Engineer: A tyrosine on one strand of this target, a single-stranded DNA binding protein, lies against several side chains of our 82-residue helical minibinder.

The target: MSNPFANLSNDGLEEQKDTLGGFASLDSDVYPGIIKIAFAGKSAKGAHNVTFHFDLDGREHRETIYVTNRDGQNWYPNKKDASKKMPLPGFTTANNIALLATGFALADLAVEERVIKLWDKDAGAEVNTKVNAFVDMAGKPIKLGILKQIVDKNVDDGTGNYVPSGETREENVIDQVFHGETGRTVNEVKGGQVQTGEFIEKWLAKNKGETRDRSTKDAGKTGRPGAGAAGAPKSMFG

The starting binder: MSDEELDALEALLSAMADFMDDPGSPAAYEALMREIERNPGITSDDVARAEGYEPGSEEDRAMFQQFLRQFDDALDEYEEDQ

The predicted pose of the binder on its target:
Amino acid sequence: MSNPFANLSNDGLEEQKDTLGGFASLDSDVYPGIIKIAFAGKSAKGAHNVTFHFDLDGREHRETIYVTNRDGQNWYPNKKDASKKMPLPGFTTANNIALLATGFALADLAVEERVIKLWDKDAGAEVNTKVNAFVDMAGKPIKLGILKQIVDKNVDDGTGNYVPSGETREENVIDQVFHGETGRTVNEVKGGQVQTGEFIEKWLAKNKGETRDRSTKDAGKTGRPGAGAAGAPKSMFG
Amino acid sequence: MSDEELDALEALLSAMADFMDDPGSPAAYEALMREIERNPGITSDDVARAEGYEPGSEEDRAMFQQFLRQFDDALDEYEEDQ
């Protein structure tokens, strides 16, 4: 049997780069966007999350935000007064998106099954996946304060455990959420004192065009232990 | 880890928690800055492990990073108001 490809040649072909996806990160800024889909998930360790797919002015941004601890609580006790419940930061972010996009809290939104294509590592392809979608968020406008951060790049050590590689990478994270039309925060909407956002201008003045170095390579540069090392109060995550 | 290193980590963690409980407090801020200056070798991975997060777990790292961002924002806000 002859090889049907025997007459093909690699000569003169453009070299194709190995890619795993990923484009240059967004600069720190406020981006107008549309929520494409938001869906609930639960990790293997029991923490509940919401995964958002956004279209941010023609760029896709996806983020999984953890809204509960492993015990299913969206709060932790205040250290000085255990009767006070402090919201988990991920819950605050996801709930603010829901409130600003729909007018309803995350807990009050309808959830319906949807089938979407998600990358499946085991299949090496996108597969149709049933998800529990917050259907009233789909198609809704939002504005996101996105930070560009530098973080440690972790690699698989061959046992499924991820360890620092000694290198860094850029990533984008949601830092603040604004109403898609007015640019107001949830607090500004609830306060009723302003009709257009004011905090958004303070956020922009501080963050626009800045890069936040949260890598261990720059430990101590800001007078803080490691980049972001001091983010967790004792017993807060108990 | 030595007993001295564990004590230092606990003191830093306590100062961090005290600051987050009252981020407008000059006393809490000053105590936190003192513990940071005393302990330049404590990393975010050390803090994560002490709080029960495994840095090699992608989920644990993501959850811990949500809190790190909250903490950094609180520090920045306090320092801006001064």

What are we judging by?

Analyst: Every structure and outcome here comes from computation, with no laboratory measurement behind it. Each design is compared with the running best, initially the starting binder.

Engineer: What about S to V at position 44 with M to F at position 63?

Analyst: Binder S44 grazes the target's tail, and M63 rests on target A47 and Y66. The design ranks lower, with no reliable placement. A rigid ring may fit poorly where methionine bends, but either substitution could be responsible.

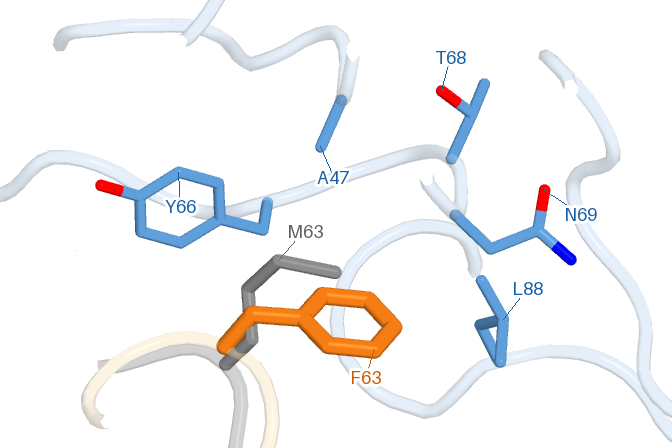
M to F at position 63 near target A47 and Y66, with the old side chain gray, the new one orange and target residues blue. These views use one predicted model apiece and draw its polar contacts as dashes; only those that persist from model to model count as bonds in the text.

Engineer: And A to D at position 17 with L to E at position 68?

Analyst: Binder A17 touches target K79, while L68 skims target R214 and A227. Predicted affinity rises, making this the running best. The binder shifts: D17 still meets K79, E68 reaches target F237, and binder E51 and D72 gain salt bridges to target K79 and R212. Extra acid plausibly suits this basic surface, though neither substitution is isolated.

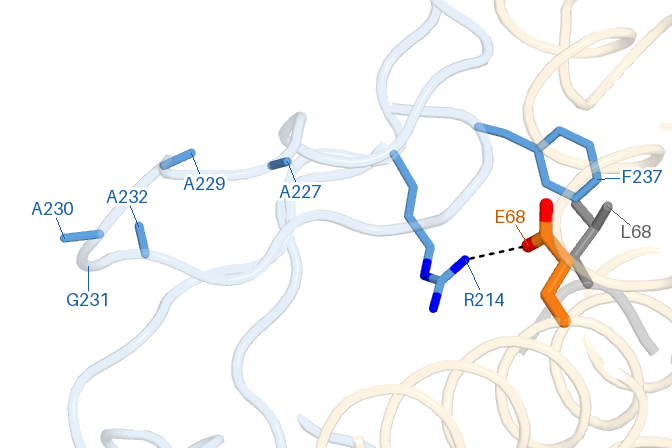
L to E at position 68 near target R214, A227 and F237.

Engineer: How does L to W at position 75 fare?

Analyst: Binder L75 has no lasting target contact here. This design ranks far lower and has no dependable pose. Tryptophan's bulk may disturb the binder's own packing; the contacts don't say.

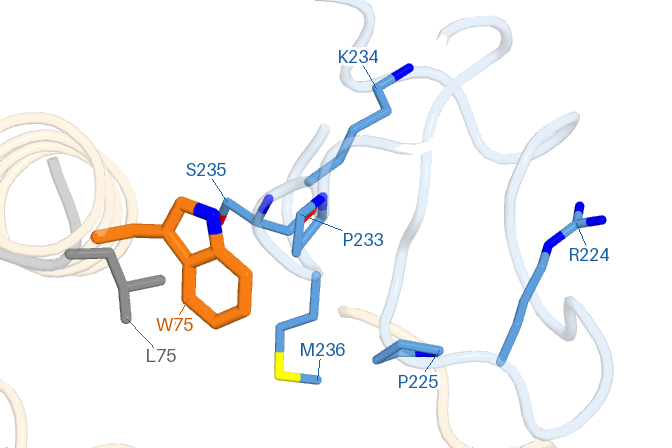
L to W at position 75 near target R224, P225 and M236.

Engineer: Take M to N at position 63 with D to Q at position 72.

Analyst: Binder M63 lies on target A47 and Y66; D72 pairs with target R212 and R214 and hydrogen-bonds to S235. Predicted affinity falls sharply, leaving the pose uncertain. Losing a nonpolar contact, a charge, or both could account for it.

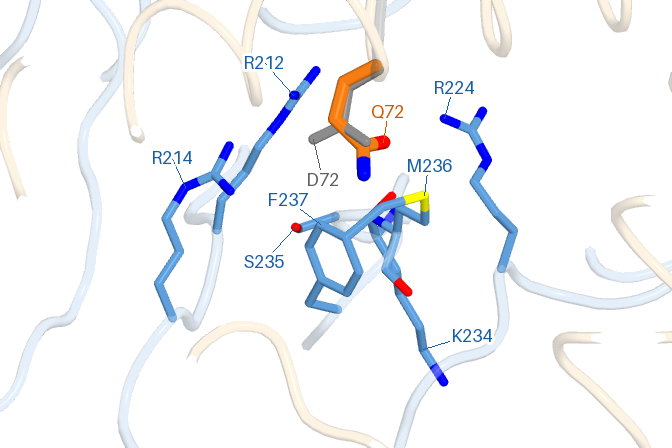
D to Q at position 72, overlaid on the earlier pose, near target R212, R214 and S235.

Engineer: What of I to V at position 36 with D to V at position 73?

Analyst: Binder I36 contacts target M236, and D73 sits near the like-charged target D175. The pair ranks lower. In a shifted pose, V36 meets target R224 and P225, V73 only brushes D175 and K206, and binder S44 and E68 leave target F237. Those losses may outweigh any relief from repulsion.

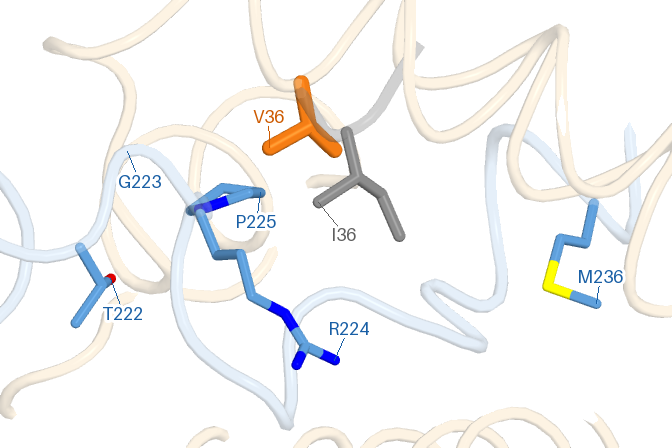
I to V at position 36 near target R224, P225 and M236.

Engineer: Suppose we make E to T at position 59 and F to Y at position 67.

Analyst: Binder E59 hydrogen-bonds to target S43 and lies against K45 and Y66; F67 touches target Y76, L88 and P89. The result ranks much lower, without a trustworthy pose. Threonine may lack glutamate's reach, but both sites change together.

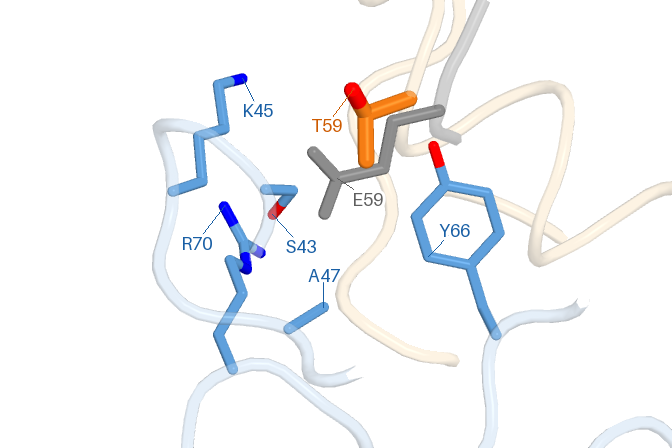
E to T at position 59 near target S43, K45 and Y66.

Engineer: And F to Y at position 67 alone?

Analyst: Binder F67 starts on that same patch. Predicted affinity falls, though less steeply. Binder Y67 merely grazes target Y76 and P89, and the shifted pose loses binder D72's salt bridge to target R212. A hydroxyl probably suits this nonpolar spot poorly, and the milder drop suggests T59 added to the previous one.

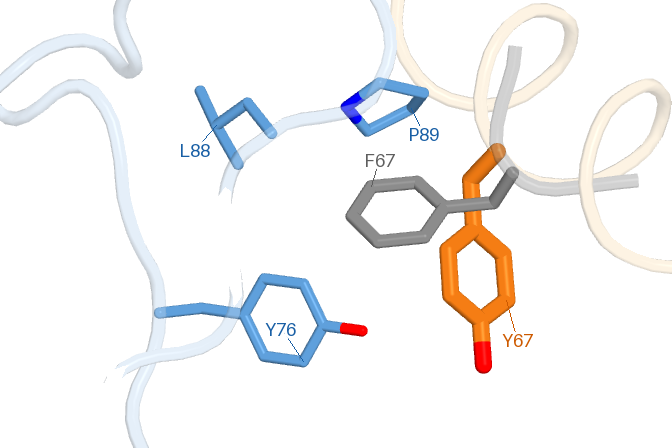
F to Y at position 67 near target Y76, L88 and P89.

Engineer: Consider R to N at position 61 with Q to R at position 65.

Analyst: Binder R61 is near target R169, another positive charge, and Q65 skims target V151 and E171. The design ranks far lower, with no settled placement. Charge alone would suggest a gain, so these contacts don't explain it.

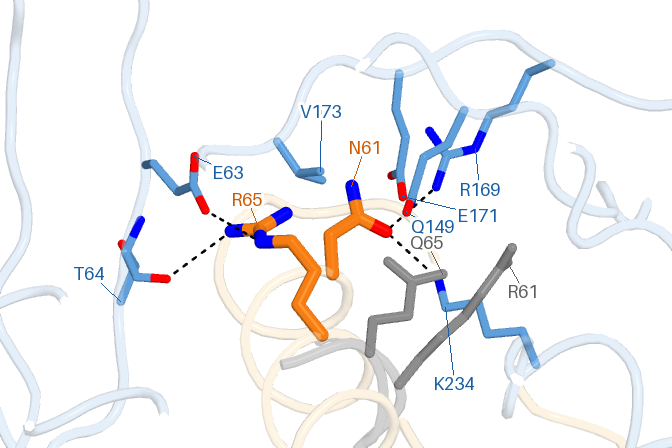
R to N at position 61 and Q to R at position 65 near target R169 and E171.

Engineer: What happens with just R to H at position 61?

Analyst: Binder R61 again starts beside target R169. Predicted affinity falls steeply, and the pose becomes unreliable. Arginine seems to supply something, perhaps reach or helix stability, that its contacts don't reveal.

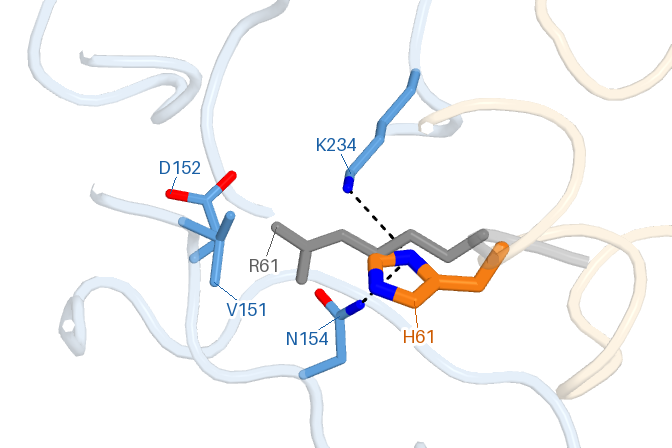
R to H at position 61 near target V151, D152 and N154.

Engineer: How about D to N at position 73?

Analyst: Binder D73 faces the negative charge of target D175. This ranks higher and becomes the running best. Binder N73 hydrogen-bonds to target D175 and R212, so a similarly sized amide apparently turns repulsion into attraction. The shift also brings binder G56 and E58 against target Y162, while binder D72 loses its bridge to R212.

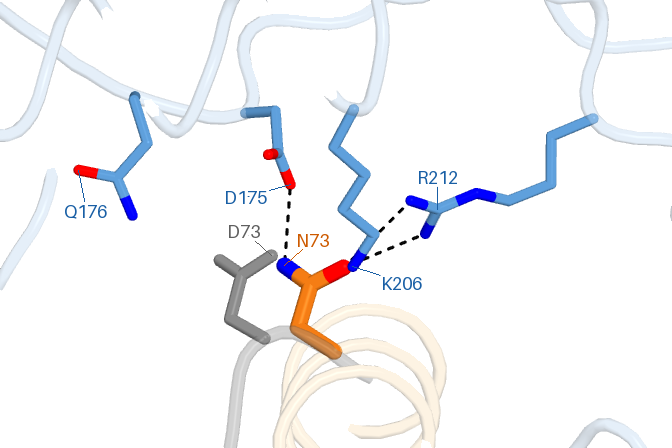
D to N at position 73 near target D175 and R212.

Engineer: Now S to A at position 14 with A to G at position 50?

Analyst: Neither binder residue touches the target consistently. Predicted affinity rises greatly, and both substitutions join the running best. Binder A14 sits against target K79 and K80, G50 grazes K79, and binder L13 and D17 gain contacts with target K79 and N78 respectively. Smaller side chains may let this lysine loop settle closer, though their shares can't be separated.

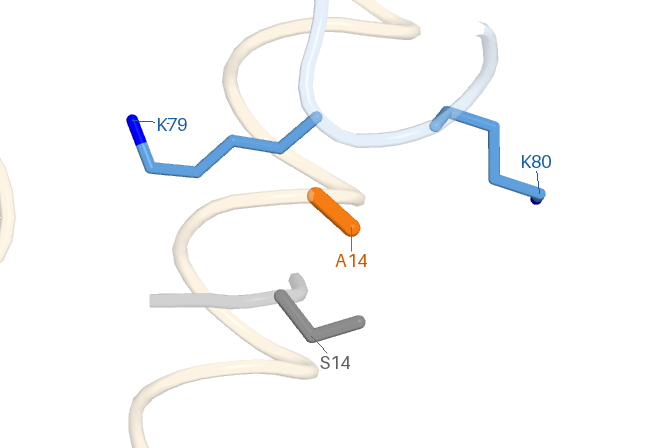
S to A at position 14 near target K79 and K80.

Engineer: What about D to E at position 21 with Q to E at position 65?

Analyst: Binder D21 pairs with target K84 and touches M86; Q65 brushes target E171. The ranking is essentially level, so neither is kept. Binder E21 retains those contacts and hydrogen-bonds to target N78, while binder D17 loses its bond there. Binder E65 bonds to target Q149 but sits near negative E171. Gains and costs may cancel.

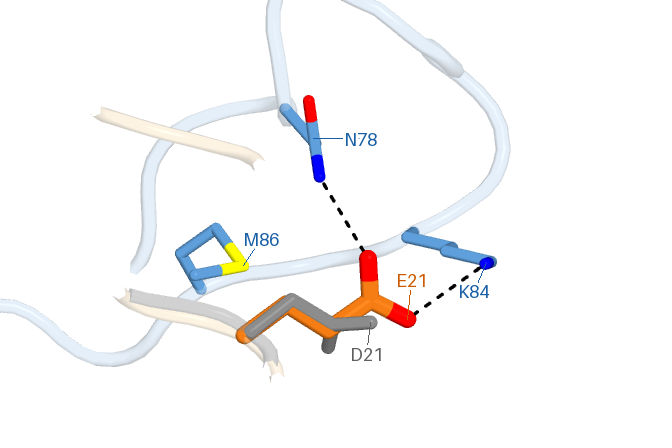
D to E at position 21 near target N78, K84 and M86.

Engineer: And E to A at position 59 with Q to E at position 65?

Analyst: Binder E59 bonds to target S43 and contacts K45 and Y66; Q65 skims target E171. This one ranks far lower, with no credible pose. Since E65 was tolerated in another pairing, shortening E59 is the likelier cause.

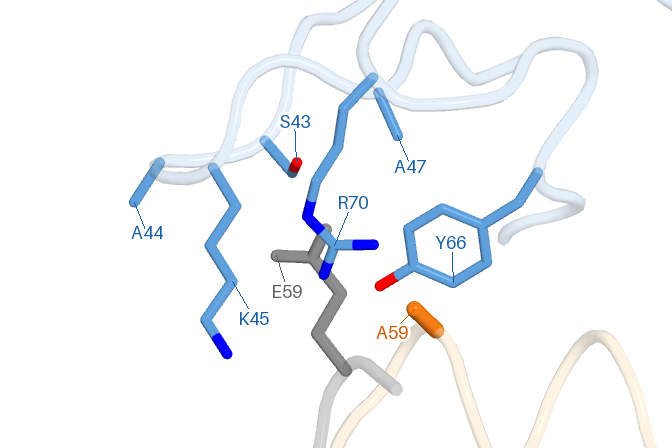
E to A at position 59, overlaid on the earlier pose, near target S43, K45 and Y66.

Engineer: What if S to R at position 44 accompanies Q to E at position 65?

Analyst: Binder S44 and Q65 lightly touch target F237 and E171 respectively. Predicted affinity falls a long way, and the placement is uncertain. Arginine may crowd the target's tail, but its effect isn't isolated.

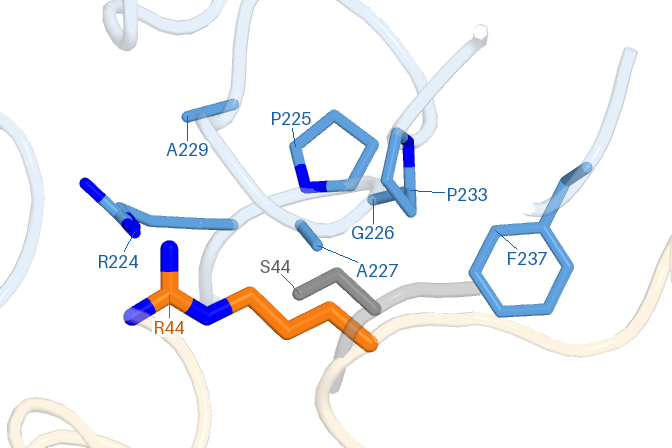
S to R at position 44, overlaid on the earlier pose, near target R224 and F237.

Engineer: Take D to G at position 17 with I to L at position 36.

Analyst: Binder D17 hydrogen-bonds with target N78 and K79's backbone; I36 rests on target M236. The design ranks lower. Binder L36 keeps its contact, but G17 hardly reaches K79, and the shift pulls binder D21 off target K84 and M86. Glycine, which can loosen a helix, is the likelier culprit.

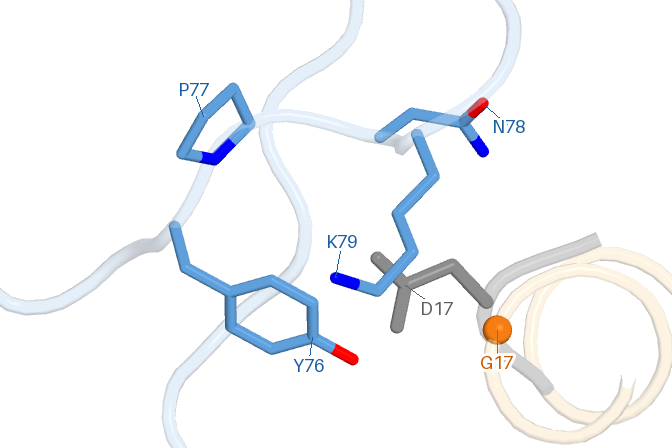
D to G at position 17 near target N78 and K79.

Engineer: How does F to I at position 67 do?

Analyst: Binder F67 by now only skims target Y76 and P89. Predicted affinity holds about steady, and the running best stands. Binder I67 lies against P89, suggesting that a nonpolar side chain suffices without a ring.

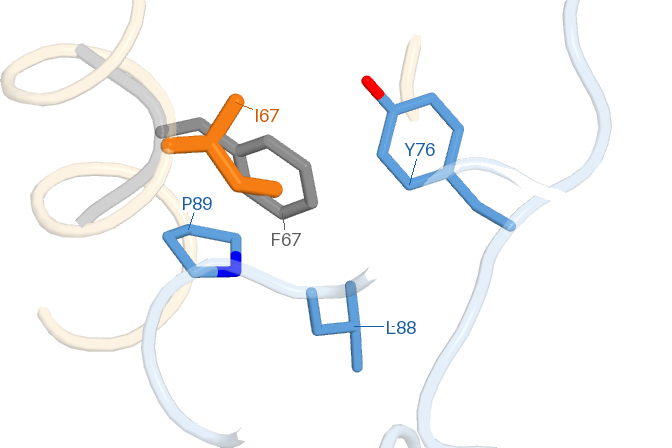
F to I at position 67 near target Y76, L88 and P89.

Engineer: And D to G at position 18 with D to Y at position 60?

Analyst: Binder D18 touches target K80, and D60 forms salt bridges with target K45 and R70. The pair ranks far lower. Binder G18 grazes target N78 and K80, Y60 finds no steady partner, and binder positions 57 to 59 lose contacts as the pose moves. The missing salt bridges probably matter, though glycine may contribute.

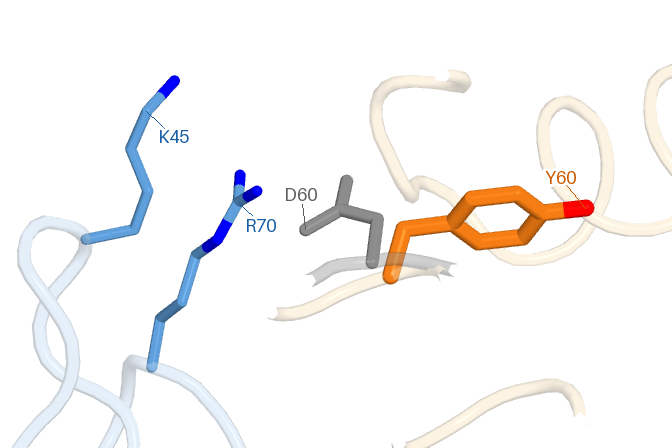
D to Y at position 60 near target K45 and R70.

Engineer: Which design is best overall?

Analyst: The one carrying A14, D17, G50, E68 and N73. It ranks far higher than the start, with a confidently predicted interface.

Its sequence: MSDEELDALEALLAAMDDFMDDPGSPAAYEALMREIERNPGITSDDVARGEGYEPGSEEDRAMFQQFERQFDNALDEYEEDQ

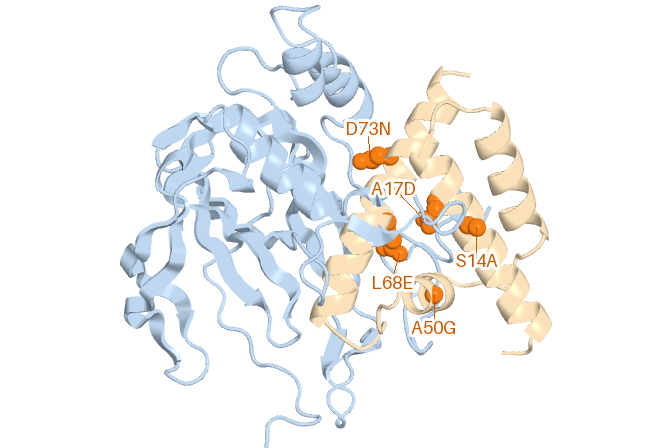
The final complex, target pale blue and binder pale orange, with side chains that differ from the start as orange spheres.

Engineer: So what does this target want?

Analyst: The predictions favor binder E59 and flexible, nonpolar M63 around target Y66, with acids at binder positions 21, 60 and 72 facing target K84, K45 and R70, and R214 respectively. They favor small residues at binder 14 and 50, plus D17, along the target's K79 loop, though these arrived in pairs. The clearest single gain is a neutral amide at binder 73, opposite target D175. On the binder, they also favor keeping R61 and a nonpolar residue at 67, and avoiding tyrosine at 67 and tryptophan at 75. Less certainly, they disfavor shortening 59, enlarging 44, or removing the acids that meet the target's basic side chains.